# Editing a nanobody against ribosomal protein L29

Target, 50S ribosomal protein L29 from Parvularculaceae: MTDRANAETVREKIAELSDLRLQALAFRVWRAARSKQKKQRSRAMRLAPLFRAELKSRRLVESPAAE

Starting nanobody (VHH): QVQLVESGGGLVQAGDSLRLSCAASGRTFSLYAMGWFRQALGKEREFVAVIGPGDGDTYYTDSVKGRFTISRDNAKNTVYLQMNSLKPEDTAVYYCARLVFFESPDPGSEGNYDYWGQGTQVTVSS

Predicted complex (target, then binder):
């Protein structure tokens, strides 16, 4: 089992989400990074960059480029 | 560009209720989490509450839990803060902000938010 293969599978599932579901789940992952439960917190910390990358790809977290 | 305009502040007595509104410009309001912060005179701005997109999952700072309720009306591009059982220590300028970037898991980290309102004053007399 490889972390790369697991990350690619999760990334594909994230890519299938609607904009609204992506933002809602990203928010829940962001909150879970403060969870008192260590397993939930650790999973959230691993997922957060994947959600961040997809939000950036859809331009939901960056300002449009000037010009 | 997003503009956020708070309203509904005022002078009230301890124990009173007050409802703040934050009107947001733009067509994608429902996609973003929205938060409330407050800044008392001589203090740093602090996190109060945040509401997520979609189902509107919420999170509050400990000092307001059970007294304040954040909500949103996506059709009106508006987020609300219902403040019950107000105390003199709730006196502050209240700001709304749009959560866009998940830079820090700390909801009080202002780097998570891209647009801020001008604020509305809430004064609670004893």
């Amino acid at each position: 089992m490889t972390d790369r293969a697991n990350a690619e599978t999760v990334r594909e599932k994230i890519a299938e989400l609607s904009d609204l579901r992506l933002q809602a789940l990203a928010f829940r992952v962001w909150r879970a990074a403060r969870s008192k439960q260590k397993k939930q917190r650790s999973r959230a910390m691993r997922l957060a960059p994947l959600f961040r990358a997809e939000l950036k790809s859809r331009r939901l977290v960056e300002s449009p480029a000037a010009e | 560009q997003v503009q956020l305009v708070e309203s509904g502040g005022g002078l009230v007595q301890a124990g009173d209720s007050l409802r703040l509104s934050c009107a947001a410009s733009g067509r994608t309001f429902s996609l973003y989490a929205m938060g409330w912060f407050r800044q008392a005179l001589g203090k740093e701005r602090e996190f109060v509450a945040v509401i997520g997109p979609g189902d509107g999952d919420t999170y509050y700072t400990d000092s307001v839990k059970g007294r304040f309720t954040i909500s949103r009306d996506n059709a009106k591009n508006t987020v609300y803060l219902q403040m019950n059982s107000l105390k003199p220590e709730d006196t502050a300028v209240y700001y709304c902000a749009r959560l866009v970037f998940f830079e820090s898991p700390d909801p009080g980290s202002e780097g998570n938010y891209d647009y801020w309102g001008q604020g509305t004053q809430v004064t609670v007399s004893s």

The site was mostly helical. Target F27 and W30 formed an aromatic patch, with L20, Q23 and A24 to one side, arginines including R31, R34 and R52 around it, and the L60–E62 loop nearby. Numbering is sequential along each chain, not by an antibody scheme.

Every structure and binding outcome here was computed, not measured. Each mutant was built on and compared with the reference, the best design up to that point.

## 1. Y32V

Binder Y32, in CDR1, rested against target Q23 and hydrogen-bonded to the L60 backbone. The edit was predicted to impair binding. Valine only grazed both residues, probably because it is shorter and has no hydroxyl to make that bond.

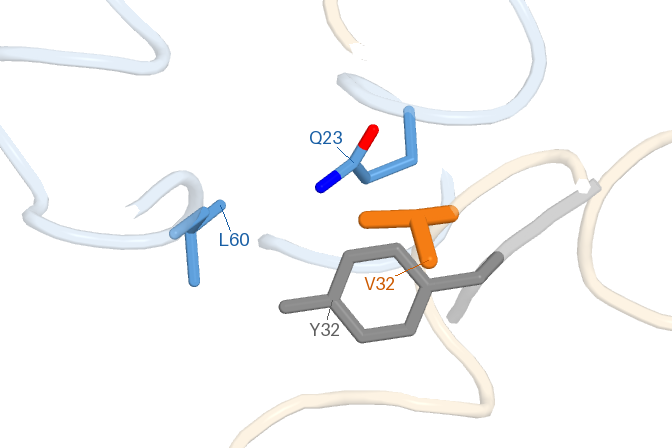
Y32V beside target Q23 and L60, with the old side chain gray, the new one orange and target residues blue, as in all close-ups. In every panel, a dashed line is a polar contact in that particular model; the text follows the consensus of the predictions, so the two can differ.

## 2. S30R and G54L

Binder S30 (CDR1) and G54 (CDR2) each brushed target L20. Predicted binding was stronger, and this mutant became the reference. R30 remained peripheral, while L54 settled against target L20 and A24, and binder D57 reached target R28. Covering that nonpolar patch plausibly helped, though neither edit was tested alone.

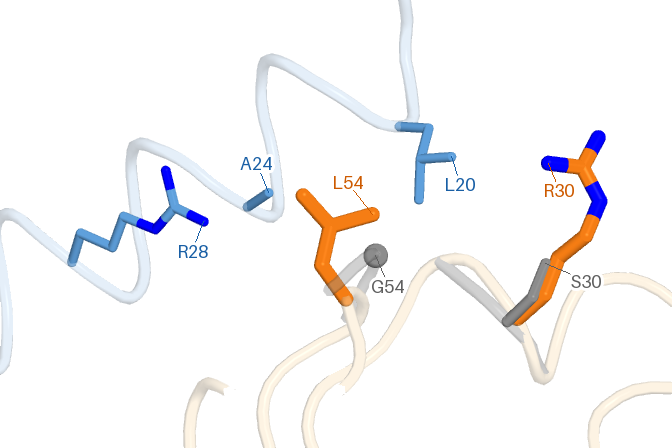
S30R and G54L with target L20, A24 and R28.

## 3. L54F and D114R

Binder L54 covered target L20 and A24, and D114 (CDR3) lay near the like-charged target E62. Together the edits were predicted to diminish binding. F54 kept L20 but lost A24, R114 found no lasting partner, and binder Y32 left target Q23. The ring may have fitted less well than leucine.

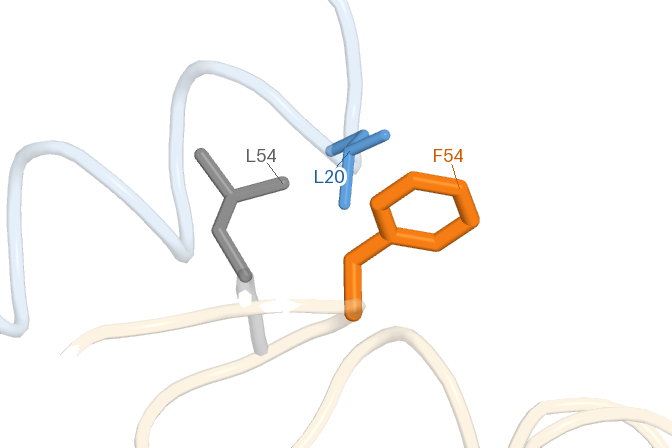
L54F with target L20, the old binder overlaid on the new pose.

## 4. Y113M and Y115F

In CDR3, Y113 grazed target W30 and Y115 grazed target E62. Predicted binding was much weaker. Neither replacement held a contact, and CDR2 lost packing against target A24, F27 and R28, despite gains at W30 and R34. The tyrosines may have supported the loop's shape.

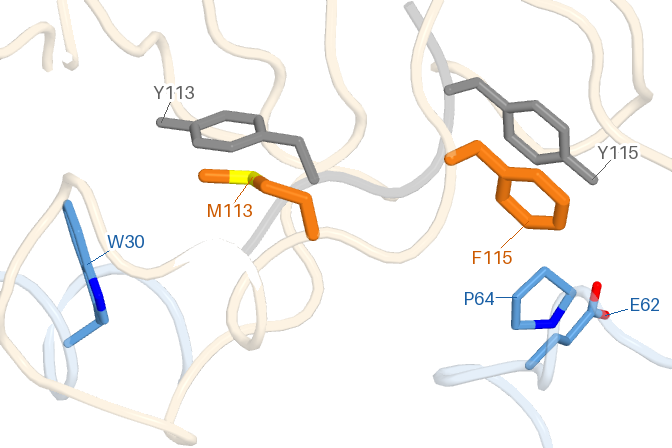
Y113M and Y115F with target W30, E62 and P64.

## 5. N112L and D114Y

Binder N112 lightly touched target W30, and D114 sat near target E62. The pair was predicted to impair binding severely. No reliable pose emerged, so contacts could not explain the loss.

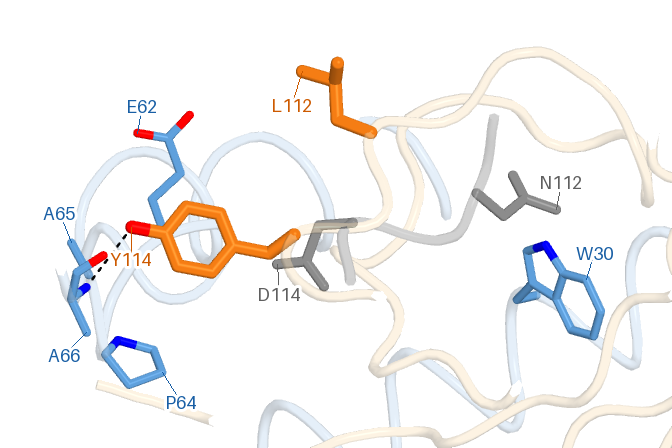
N112L and D114Y with target W30, E62 and P64–A66.

## 6. E103Y and P105W

In CDR3, E103 brushed target R52, and P105 lay against target A33 and R34. This mutant had weaker predicted binding. Yet W105 spread across target W30, A33, R34, M45 and A48 and hydrogen-bonded to R34 through the backbone, while Y103 held no contact. Losing proline's rigidity, or an acid near R52, may have outweighed the added surface.

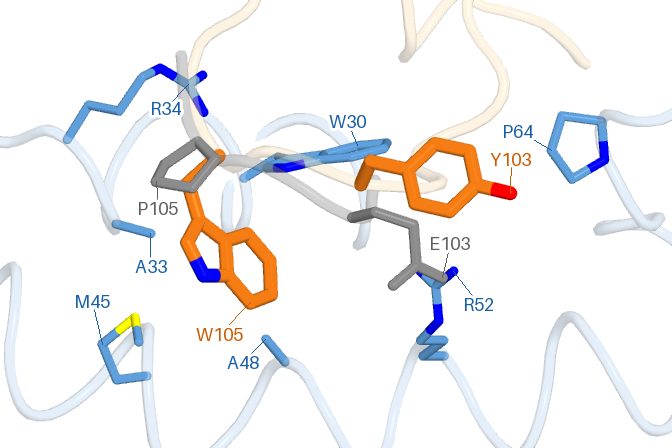
E103Y and P105W with target W30, A33, R34, M45, A48 and R52.

## 7. R30S and A33G

Binder R30 grazed target L20, and binder A33 (CDR1) sat against target F27. The edits were predicted to diminish binding. S30 still grazed L20, but G33 lost F27, and binder D57 left target R28. Removing a methyl group from the aromatic patch was a plausible cost, although reverting position 30 could also have mattered.

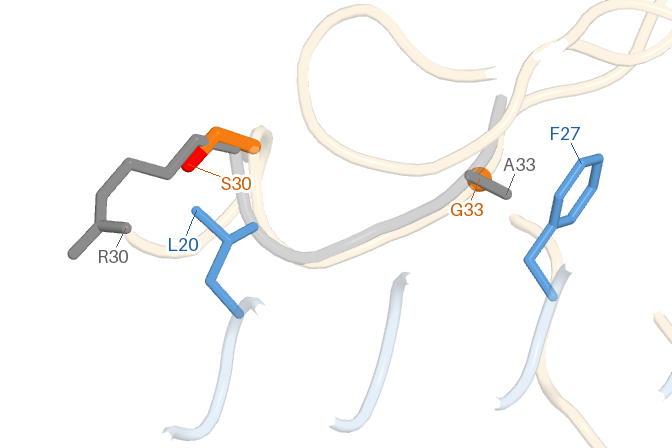
R30S and A33G with target L20 and F27.

## 8. P107I

Binder P107, in CDR3, leaned on target W30 and R34. Isoleucine was predicted to boost binding and entered the reference. It contacted target F27, W30 and R31, and binder D106 gained a salt bridge to R34. The branched side chain probably covered the aromatic patch better, offsetting the loss of binder L99's packing there and of Y32's hydrogen bond.

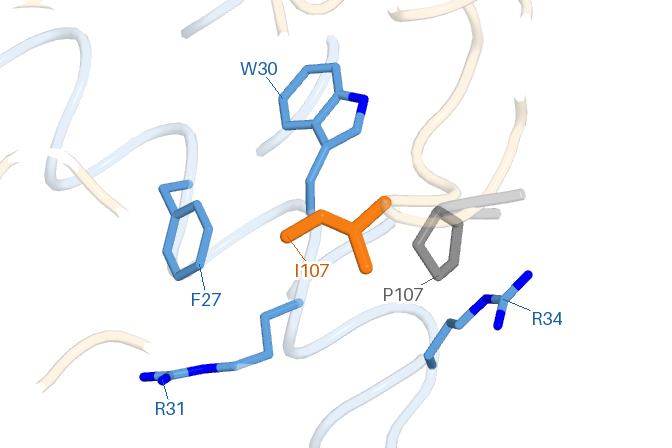
P107I with target F27, W30, R31 and R34, the old binder overlaid on the new pose.

## 9. E110L and N112E

In CDR3, E110 had no persistent target contact, and N112 skimmed target W30. Predicted binding fell sharply. L110 remained unengaged, and E112 packed against and hydrogen-bonded to W30, but binder I107 lost target F27 and R31. A shift in the loop may have undone the benefit of I107.

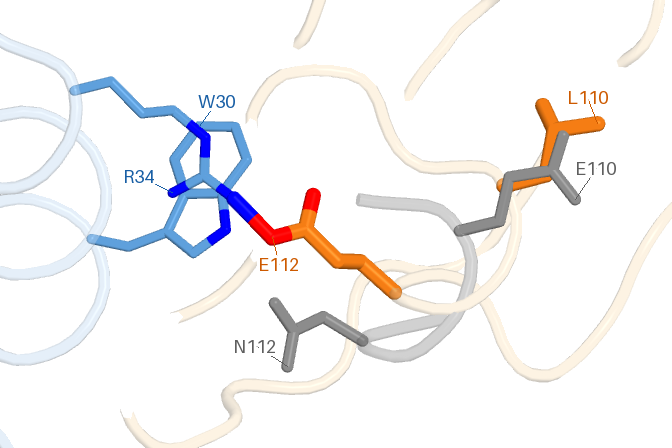
E110L and N112E with target W30 and R34.

## 10. Y32H and N112Y

Binder Y32 rested on target Q23, and N112 brushed target W30. These edits were predicted to impair binding greatly. The complex could not be modelled with confidence, leaving the cause unresolved.

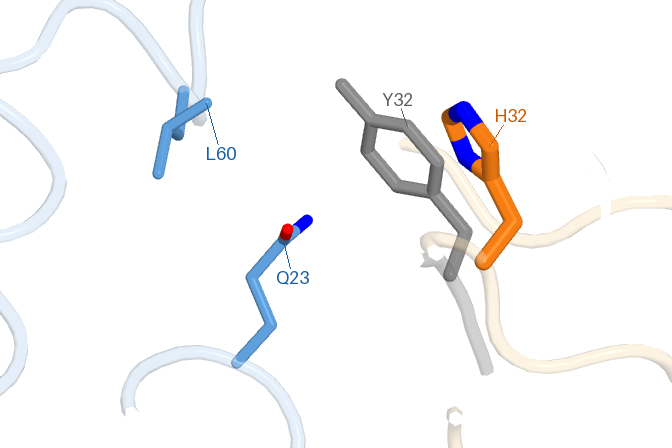
Y32H with target Q23 and L60.

## 11. F101I and D106E

In this reference, binder F101 (CDR3) lay against target A26, F27, W30 and L55, and D106 paired with target R34. Much weaker binding was predicted. I101 no longer reached L55, E106 kept the salt bridge, and binder P105 lost target M45. Either the smaller hydrophobe or the longer acid could have loosened the fit.

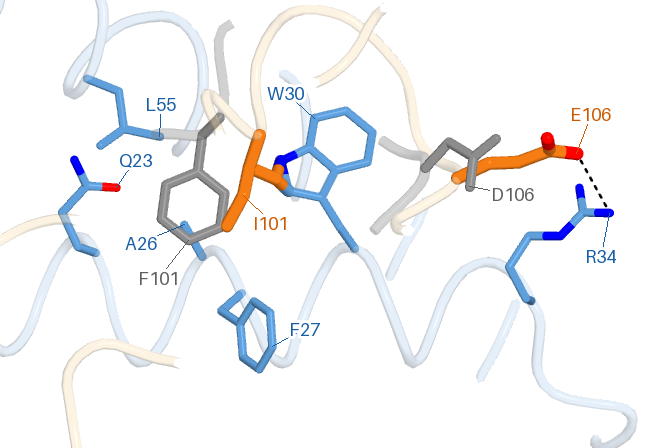
F101I and D106E with target Q23, A26, F27, W30, R34 and L55.

## 12. V100G

Binder V100, in CDR3, made glancing contact with target L60 and V61. Predicted binding was essentially unchanged, and the reference kept valine. Glycine skimmed L60, V61 and E62, suggesting that the side chain had contributed little.

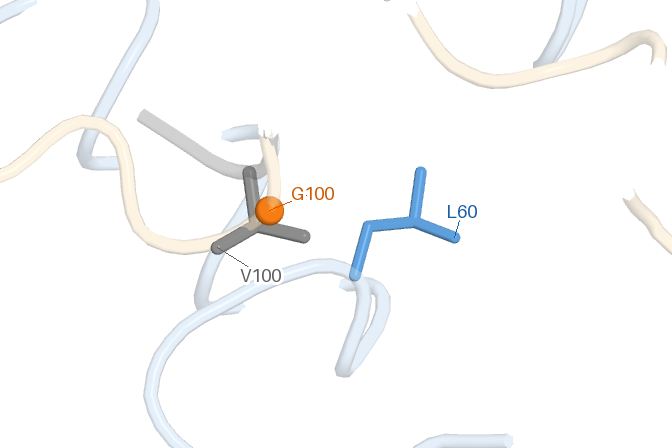
V100G with target L60.

## 13. G56S and P105R

Binder G56 (CDR2) grazed target R31, while P105 nestled among target W30, A33, M45 and A48. The pair was predicted to diminish binding substantially. S56 merely brushed target R28, and R105 made no stable contact. A flexible positive side chain probably suited this nonpolar, arginine-bordered surface poorly.

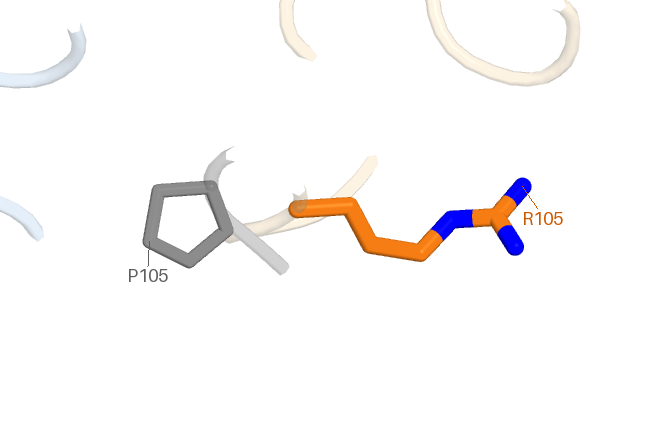
P105R, the old binder overlaid on the new pose, with no target residue close enough to draw.

## 14. L99I and D106V

Binder L99 (CDR3) lightly touched target Q23 and F27, and D106 formed a salt bridge with target R34. Predicted binding was far weaker. I99 met target W30, but V106 only grazed W30 and R34, and binder I107 lost target F27. Removing the charge pair likely contributed.

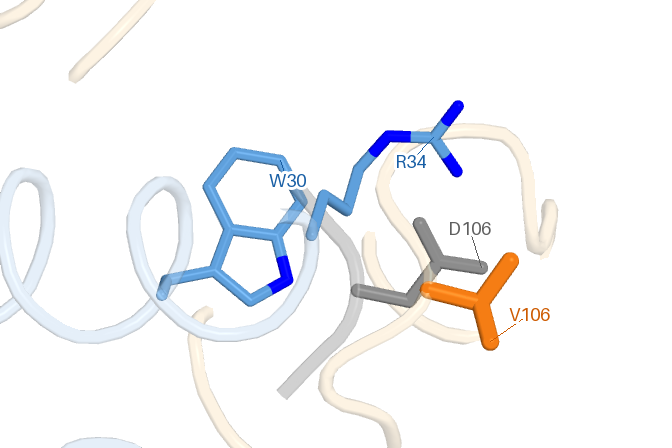
D106V with target W30 and R34.

## 15. V100G and N112E

Binder V100 skimmed target L60 and V61, and N112 skimmed target W30. The combination was predicted to improve binding and became the reference. G100 formed a backbone-to-backbone hydrogen bond with target E62, and E112 packed against and hydrogen-bonded to W30. Binder I107 gained a backbone bond to W30 and Y32 regained its bond to target L60, though D57 lost its salt bridge to target R31.

V100G alone had been neutral, and N112E had fared badly alongside E110L. The gain therefore seemed to depend on context, perhaps with glycine letting CDR3 settle around the new W30 contact.

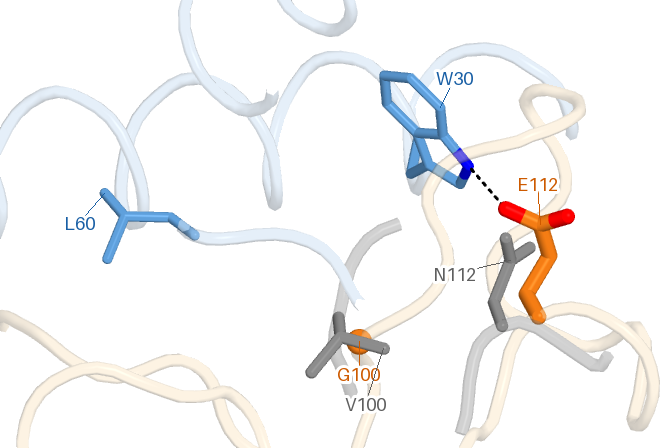
V100G and N112E with target W30 and L60.

## 16. T58Q and G100L

Binder T58 (CDR2) had a backbone hydrogen bond to target R31, and G100 had one to target E62. The edits were predicted to impair binding strongly. Both bonds disappeared, as did binder D55's salt bridge to target R28. L100 lay against target V61 instead, its bulk possibly holding the backbone away from E62.

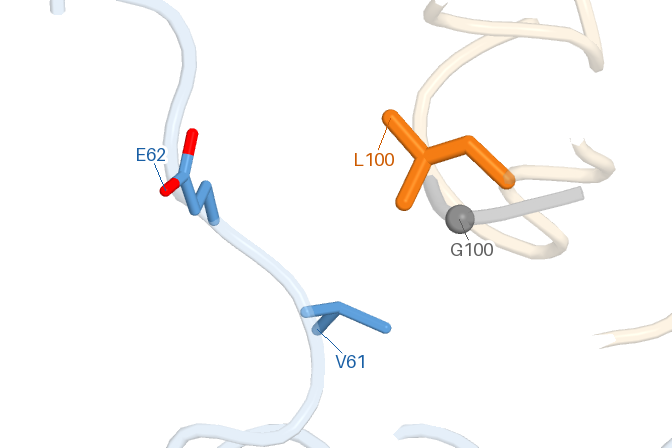
G100L with target V61 and E62.

## 17. Y32T and G100R

Binder Y32 contacted target Q23 and the L60 backbone, and G100 bonded to target E62. Predicted binding weakened greatly. T32 only brushed Q23, and R100 grazed target V61 without pairing with E62. Losing both hydrogen bonds to the target's loop probably outweighed new ones to target R34 and R52.

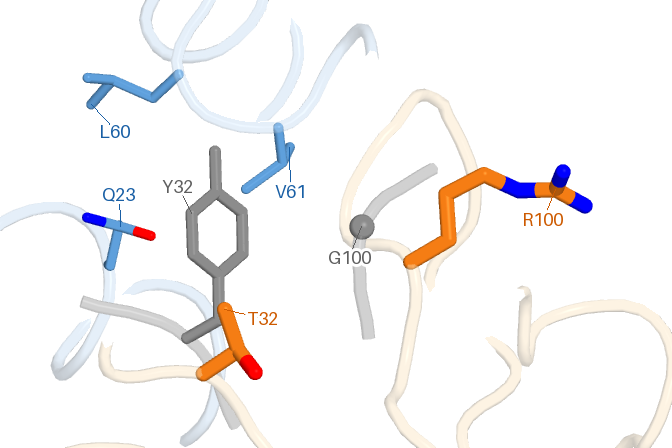
Y32T and G100R with target Q23, L60 and V61.

## What the target wants from a binder

Mutant 15 was the best overall, carrying S30R, G54L, V100G, P107I and N112E. Its interface was modelled confidently, and its predicted binding was far stronger than that of the starting nanobody.

Final design: QVQLVESGGGLVQAGDSLRLSCAASGRTFRLYAMGWFRQALGKEREFVAVIGPLDGDTYYTDSVKGRFTISRDNAKNTVYLQMNSLKPEDTAVYYCARLGFFESPDIGSEGEYDYWGQGTQVTVSS

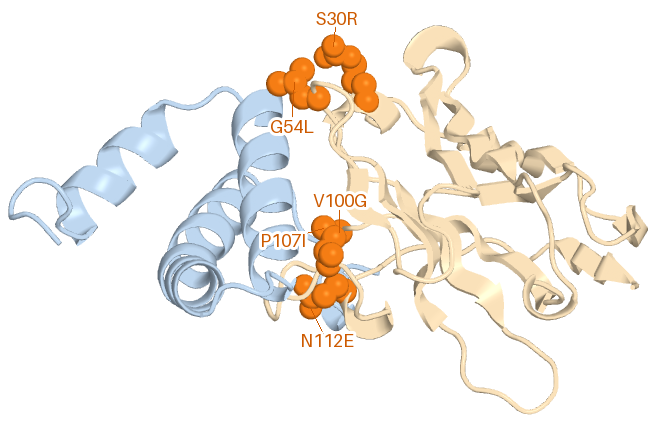
The final complex, with the target pale blue, the binder pale orange and side chains that differ from the start as orange spheres.

The predictions favored nonpolar cover for target F27 and W30, supplied by binder A33, V50, F102 and I107, with E112 adding a hydrogen bond to W30. Leucine at binder position 54 suited target L20 and A24, and proline at 105 suited A33, M45 and A48.

Around this core, the favored design met target arginines with acids: D55 and D57 at R28, D106 at R34 and E103 at R52. It held the target's L60–E62 loop through tyrosine at 32, a salt bridge from R98 and, with E112 present, the backbone of glycine at 100.

The predictions argued against shortening Y32. More tentatively, since the edits came in pairs, they disfavored bulk at 100 or 105, an uncharged residue at 106, leucine or tyrosine at 112, and replacing Y113 and Y115. Extra contact at one position did not guarantee stronger predicted binding.